Scientist: The target is a DUF4404 domain-containing protein from unclassified Lentisphaerota, possibly just one domain of it: MPSRTIQELSEKIKNARIGKVEKDELVKLISSLKTELEGLSATNKEHAESIANFAEASAHEAVKKEQNPELREISIKGLTTSVEDFEALHPSLVKIVNRISVMLSNIGI

The starting antibody Fv, numbered sequentially along each chain, is: VH: DVHLQESGPGLVKPSQSLSLTCYVTGYSITSRYAWTWIRQFPGNKLEWMGYITHRGITYYNPSLKNRISITRDTSKNQFFLKLNSVTAEDTASYYCAAAWSYDIELLKYWGQGTTLTVSS VL: QIVLTQSPAIMSASPGEKVTLTCSASSTVDDTDLYWYQQKPGSSPKLWIYSTRLLASGVPARFSGSGSGTSYSLTISSLEAEDGASYFCHQGDDYVGTFGGGTKLEIK

The predicted pose of the binder on its target:
Amino acid sequence: MPSRTIQELSEKIKNARIGKVEKDELVKLISSLKTELEGLSATNKEHAESIANFAEASAHEAVKKEQNPELREISIKGLTTSVEDFEALHPSLVKIVNRISVMLSNIGI
Amino acid sequence: DVHLQESGPGLVKPSQSLSLTCYVTGYSITSRYAWTWIRQFPGNKLEWMGYITHRGITYYNPSLKNRISITRDTSKNQFFLKLNSVTAEDTASYYCAAAWSYDIELLKYWGQGTTLTVSS
Amino acid sequence: QIVLTQSPAIMSASPGEKVTLTCSASSTVDDTDLYWYQQKPGSSPKLWIYSTRLLASGVPARFSGSGSGTSYSLTISSLEAEDGASYFCHQGDDYVGTFGGGTKLEIK
């Protein structure tokens, strides 16, 4: 379920060793993602599940203690790729995913 | 890590076209990003010129629309700027850069820049 | 097209001082599309702050960003000698991204 995956993602971010500003902004984006995926799930359930799963994998790789740069890059690419076909019909979803991807790429300092 | 390097002629005469190449290493230009051209005038003003995305879609600054062309060669992992009908006002340092996406103009990686002078 | 105004063009300050650089927009911009770049002489700009307040990788914690609507700022809580550079704001909320004219921060 996308909602359950997104809830687990929110908790992972709240517990991550990242700055408060980054944490607060990412939690807001994750909440927006949940809303967009609930809308998408009405017509594209499997795509919504893929997006949620890549978002979770990307966050996991970005915040885990022992970084794997290749897995981090691959998971973020999976996330951005998962929304590319929705640019016309779901532009807000695409923008939210891309904002999340930017933040996850910059976490690690 | 993404590395960008500009190359061009250094000097172009008025009314001619300038052509620049951006060499990209460490990352495929078809994988992600909007591959972007930006210039910096004497006096430090920066101007966004346009991009070609990883999917090959272009968008140009409307102020340059009739003069600008951005293309790519995916087999060489390069993208190009052509600016027609140049004048002295086109004298600038030209940068290639990688914007996060077409809708997020965050310029994450920049080339070193190459100076181009338009002079008789 | 949105005009970003940064004043003054040149600012001087001593190490240890708090410095605030400002960026004013001609119309409201989305604060998620407001960026700051640092440029040292002879180098290309570097992403410094994105989405108004998020620090780019490797940026020291003494830097912060704030603002909304038409008024944005970059603050250095305690200036260090290495912070001497030009700082540019940039918005991507319009069809065409635009940059401010920059503020050159000189260290005394």

Colleague: All structures and outcomes here are computed predictions, with no experimental confirmation.

Scientist: The first trial pairs S101R and I104L in VH CDR-H3. S101 grazes target N98, while I104 rests against N98, R99 and V102. What happens?

Colleague: The pair scores below the starting design, and no reliable pose emerges. Arginine's bulk or leucine's different branching might disturb the loop, but their effects can't be separated.

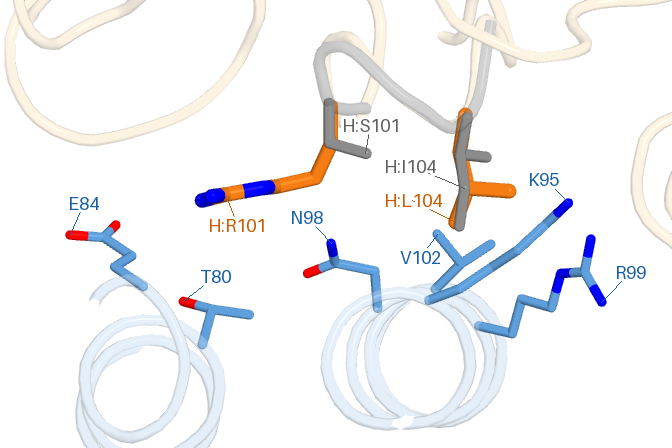
VH S101R and I104L near target N98, R99 and V102, with old side chains gray, new ones orange and target residues blue. Only one of the repeated predictions is pictured each time, with dashes for its possible hydrogen bonds; the description keeps to bonds found in a majority of the models.

Scientist: What about VH R55K with K108Q? R55, in CDR-H2, brushes target E84 and E87, and K108, in CDR-H3, brushes S105 and N106.

Colleague: This variant is predicted to bind better and becomes the parent sequence. K55 only skims E84, but Q108 hydrogen-bonds to N106. CDR-H3 contacts also shift: Y102 gains target V94 and N98, L106 gains V102, and I104 loses its packing. The new amide bond may help, though neither mutation can take the credit alone.

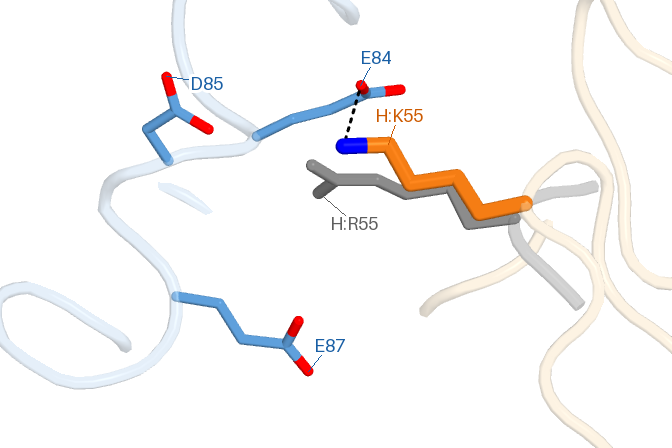
VH R55K beside target E84, D85 and E87.

Scientist: Next come VH W100F and Q108K. W100, in CDR-H3, lies against target S101, V102 and S105, and Q108 bonds to N106.

Colleague: They score far below the parent sequence, with no dependable pose. The smaller ring may cover less of the helix, and lysine can't accept hydrogen bonds as glutamine does. Either could contribute.

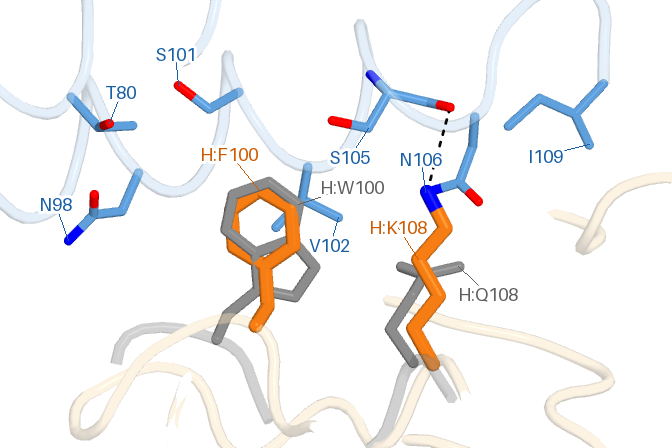
VH W100F and Q108K with target S101, V102, S105 and N106.

Scientist: And VH Y102N alone? The tyrosine sits against target E87, V94 and N98.

Colleague: It is predicted to bind far more weakly. The model can't place the complex with confidence. A short amide probably can't span those residues as the ring does.

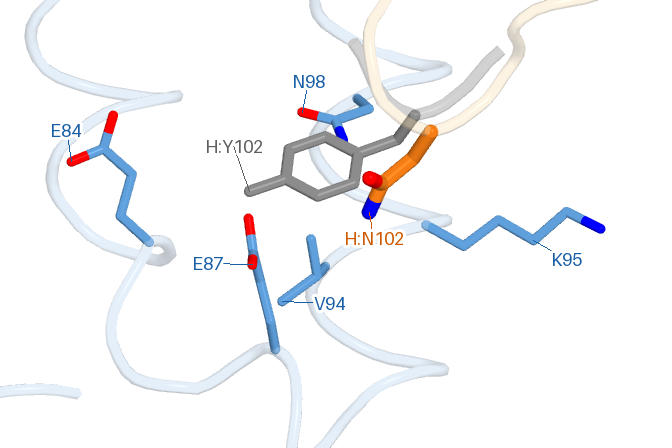
VH Y102N near target E87, V94 and N98.

Scientist: In VH CDR-H1, S31 hydrogen-bonds to target K77. How does S31T fare?

Colleague: It is predicted to bind much worse. Threonine touches K77 without the hydrogen bond, while VL S57 loses its packing against target N106 and VL G58 its backbone bond to I109. The added methyl may misalign the hydroxyl and nudge the whole Fv, though the contacts hardly explain so large a drop.

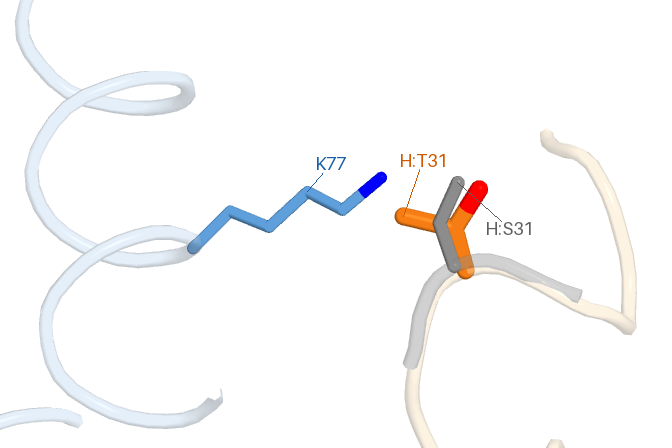
VH S31T beside target K77.

Scientist: What does S57T do in VL CDR-L2? That serine contacts target N106 and I109, bonding to N106 through its own backbone and also to the backbone of I109.

Colleague: The threonine version scores below the parent sequence. It still bonds to N106 and touches I109, but the bonds from VL positions 57 and 58 to the I109 backbone disappear, as does VL Y50's contact with target M103. A branched side chain may fit poorly against the target's tail.

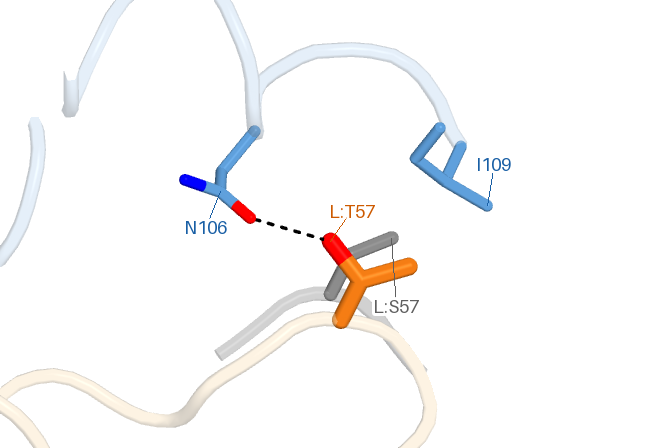
VL S57T with target N106 and I109.

Scientist: Suppose VH W100Q is combined with VL R53W. W100 covers target S101, V102 and S105, and R53, in CDR-L2, leans on V21.

Colleague: The combination is predicted to bind far worse and yields no trustworthy pose. Losing the broad ring at VH 100 is a plausible cause, but the bulky VL tryptophan could also interfere.

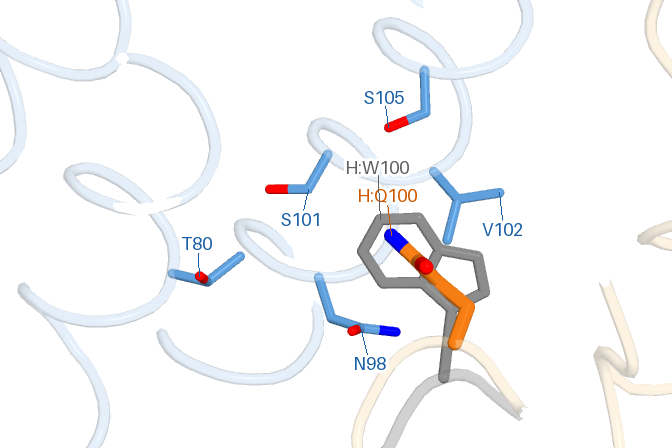
VH W100Q, laid onto the earlier design's pose, near target S101, V102 and S105.

Scientist: VL D33, in CDR-L1, makes only glancing contact with target R99. What about D33E?

Colleague: It scores about level with the parent sequence, which stays as it is. The longer acid forms a salt bridge with target K95. VH D103 gains K95 contact and I104 regains N98 and R99, but D103's bond to N98, VH L106's packing and VL S57's bond to I109 go. The gains and losses seem to cancel.

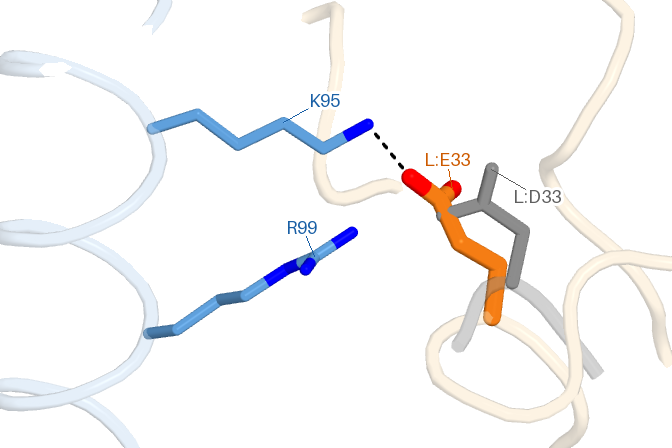
VL D33E near target K95 and R99.

Scientist: And VH K55Y, where the lysine just reaches target E84?

Colleague: That is predicted to bind more weakly. Tyrosine only grazes E87, and VL S57 and G58 lose their bonds to I109. A positive charge probably suits this acidic patch better than a neutral ring.

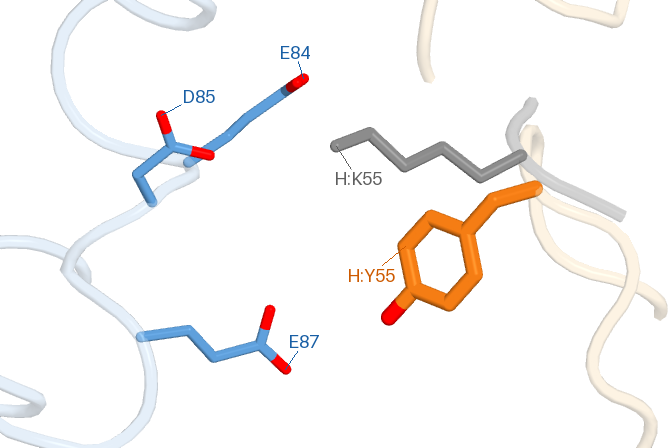
VH K55Y beside target E84, D85 and E87.

Scientist: Another trial joins VH K55H and D103N. K55 skims target E84, and D103, in CDR-H3, hydrogen-bonds to N98.

Colleague: Together they score below the parent sequence. H55 packs against E84 and bonds to it, but N103 gives up N98 and merely brushes E87 and K95. VH I104 and VL D30 gain contacts with R99, while VH L106 loses V102 and VL G58 loses I109. The losses may outweigh the gains, though neither mutation is isolated.

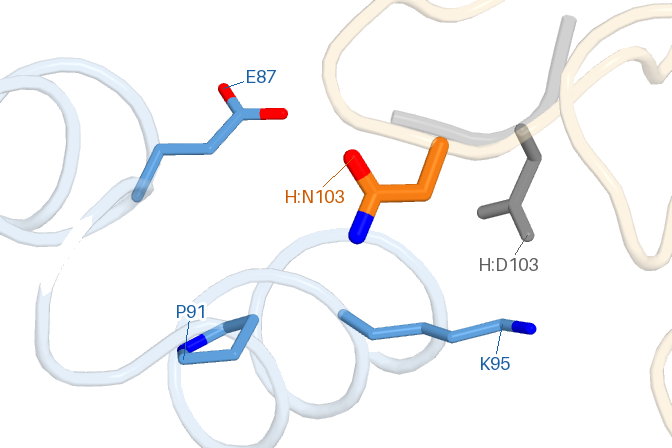
VH D103N near target E87, P91 and K95, with the old binder laid onto the new pose.

Scientist: What if VH W100, against target S101, V102 and S105, is changed on its own, as W100Y?

Colleague: The result scores far below the parent sequence, without a credible pose. Even another aromatic is a poor substitute, suggesting that tryptophan's larger double ring matters. That also fits the phenylalanine and glutamine variants.

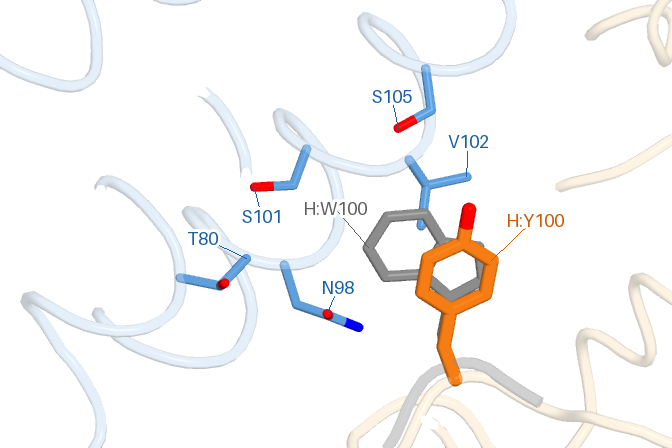
VH W100Y near target N98, S101, V102 and S105.

Scientist: VH H54, in CDR-H2, hydrogen-bonds to target E84. How does H54N do?

Colleague: It is predicted to bind worse. Asparagine scarcely reaches E84, and VL S57 and G58 again lose their bonds to I109. The shorter side chain probably can't put its donor where histidine does.

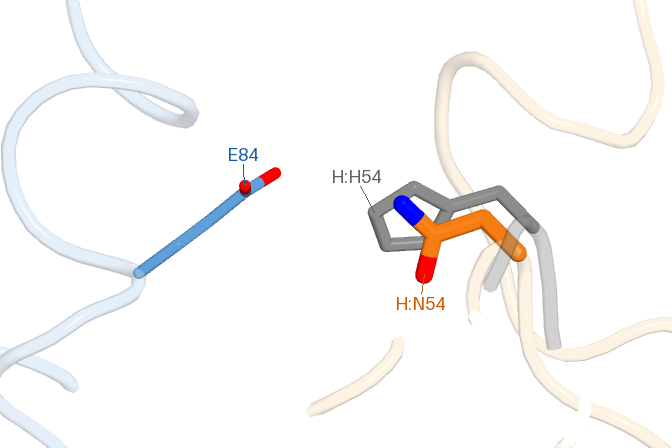
VH H54N beside target E84.

Scientist: And VH D103M, replacing the aspartate that bonds to target N98?

Colleague: This one is predicted to bind far more tightly and becomes the parent sequence. Methionine lies across N98, R99 and V102, and VH W100 gains a hydrogen bond to N98. VH Q108's bond to N106 goes, along with VL S57's packing there and G58's bond to I109. A flexible nonpolar chain likely suits the valine and the hydrocarbon stems of its neighbours, and avoids the cost of stripping water from an acid.

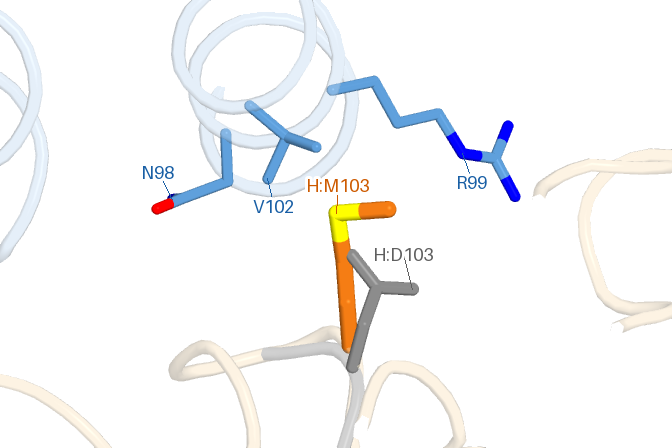
VH D103M with target N98, R99 and V102.

Scientist: VL L54, in CDR-L2, nestles among target V21, E22, E25 and M103. What does L54F give?

Colleague: It scores below the new parent sequence. Phenylalanine touches the same residues, while VL D33 loses a salt bridge it has with R99 in the parent sequence. The rigid ring may shift VL, but the local contacts don't explain the drop.

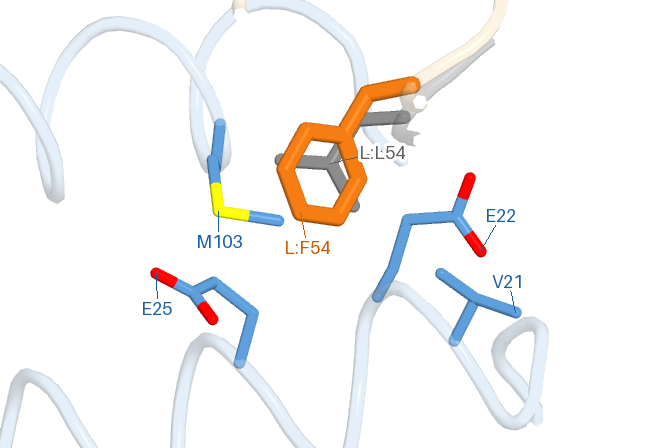
VL L54F among target V21, E22, E25 and M103.

Scientist: Consider VH Y102N with VL A56M. Y102 now bonds to target E87 as well as touching E87, V94 and N98. A56, in CDR-L2, has no consistent contact.

Colleague: The pair is predicted to bind much more weakly. M56 reaches target N106, and N102 keeps the E87 bond, but the ring's packing is gone. VH W100 also loses N98, and K55 its packing against E84. I suspect the missing ring, given the earlier Y102N result.

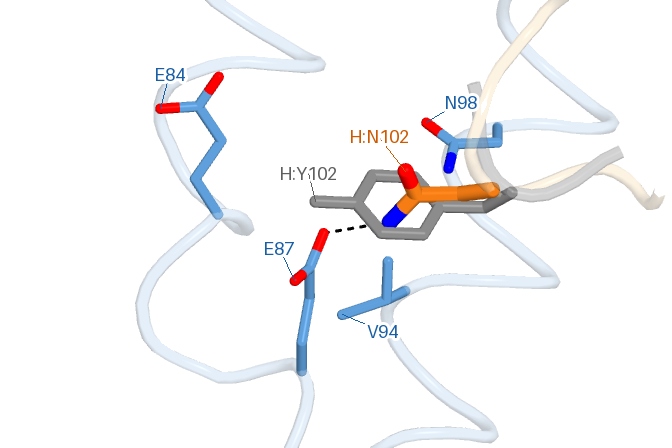
VH Y102N near target E84, E87, V94 and N98.

Scientist: What about VH R32N with VL Y50S? R32, in CDR-H1, forms a salt bridge with target E73, and the framework residue Y50 covers V102, M103 and N106.

Colleague: They score far below the parent sequence, and the pose becomes uncertain. One mutation removes a charge pair and the other a broad packing surface, so either or both could be responsible.

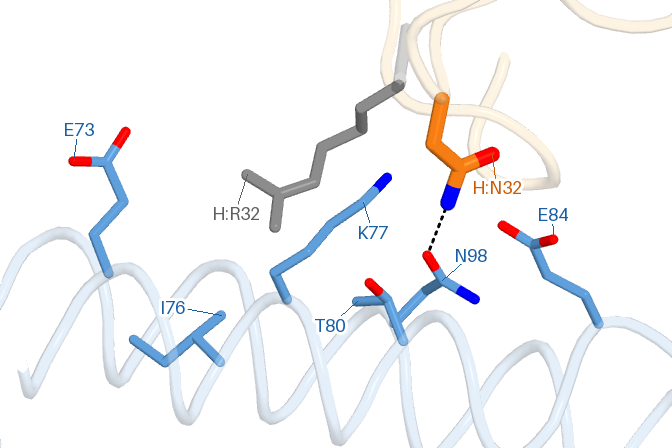
VH R32N with target E73, I76 and K77.

Scientist: And VH Y102N by itself in this parent sequence, where tyrosine bonds to target E87 and contacts V94 and N98?

Colleague: It is again predicted to bind far worse. The E87 bond survives and VL D30 gains a salt bridge with K95, but the ring's packing and the same VH W100 and K55 contacts vanish. So the drop doesn't require A56M. The ring appears to support its neighbours as well as making its own contacts.

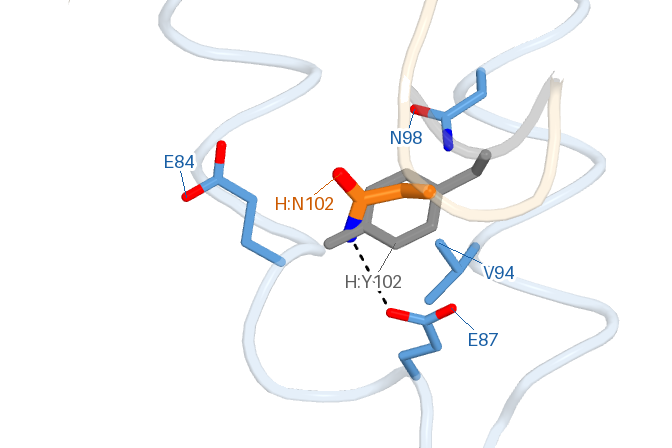
VH Y102N beside target E84, E87, V94 and N98.

Scientist: Which design comes out best overall?

Colleague: The one carrying VH R55K, D103M and K108Q. It is predicted to bind far better than the start, with moderate confidence in the modelled interface: VH: DVHLQESGPGLVKPSQSLSLTCYVTGYSITSRYAWTWIRQFPGNKLEWMGYITHKGITYYNPSLKNRISITRDTSKNQFFLKLNSVTAEDTASYYCAAAWSYMIELLQYWGQGTTLTVSS VL: QIVLTQSPAIMSASPGEKVTLTCSASSTVDDTDLYWYQQKPGSSPKLWIYSTRLLASGVPARFSGSGSGTSYSLTISSLEAEDGASYFCHQGDDYVGTFGGGTKLEIK

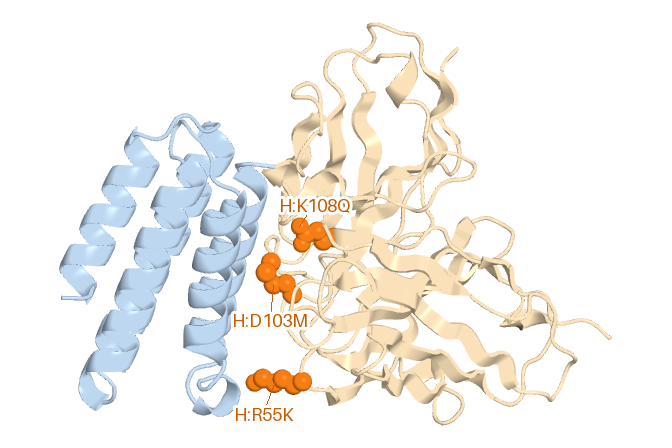
The whole final complex, with the target pale blue, the binder pale orange and side chains that differ from the start as orange spheres.

Scientist: So what does this target want from a binder?

Colleague: The predictions favor large, largely nonpolar side chains over the helical surface around target V94, N98, R99 and V102: tryptophan at VH 100, tyrosine at 102 and methionine at 103. VL Y50 and L54 extend that cover to target M103 and V21.

Around this core, they favor complementary charges and hydrogen bonds. VH R32 meets target E73, H54 meets E84, K55 pairs with E87, and VL T32 and D33 meet R99. Glutamine at VH 108 is retained, though its own contribution is unresolved.

They disfavor shrinking the CDR-H3 aromatics, a short polar residue at VH 103, asparagine at VH 54, and tyrosine at VH 55. They also disfavor extra bulk at VH S31, VL L54 and VL S57, where even a conservative mutation scores below its parent sequence.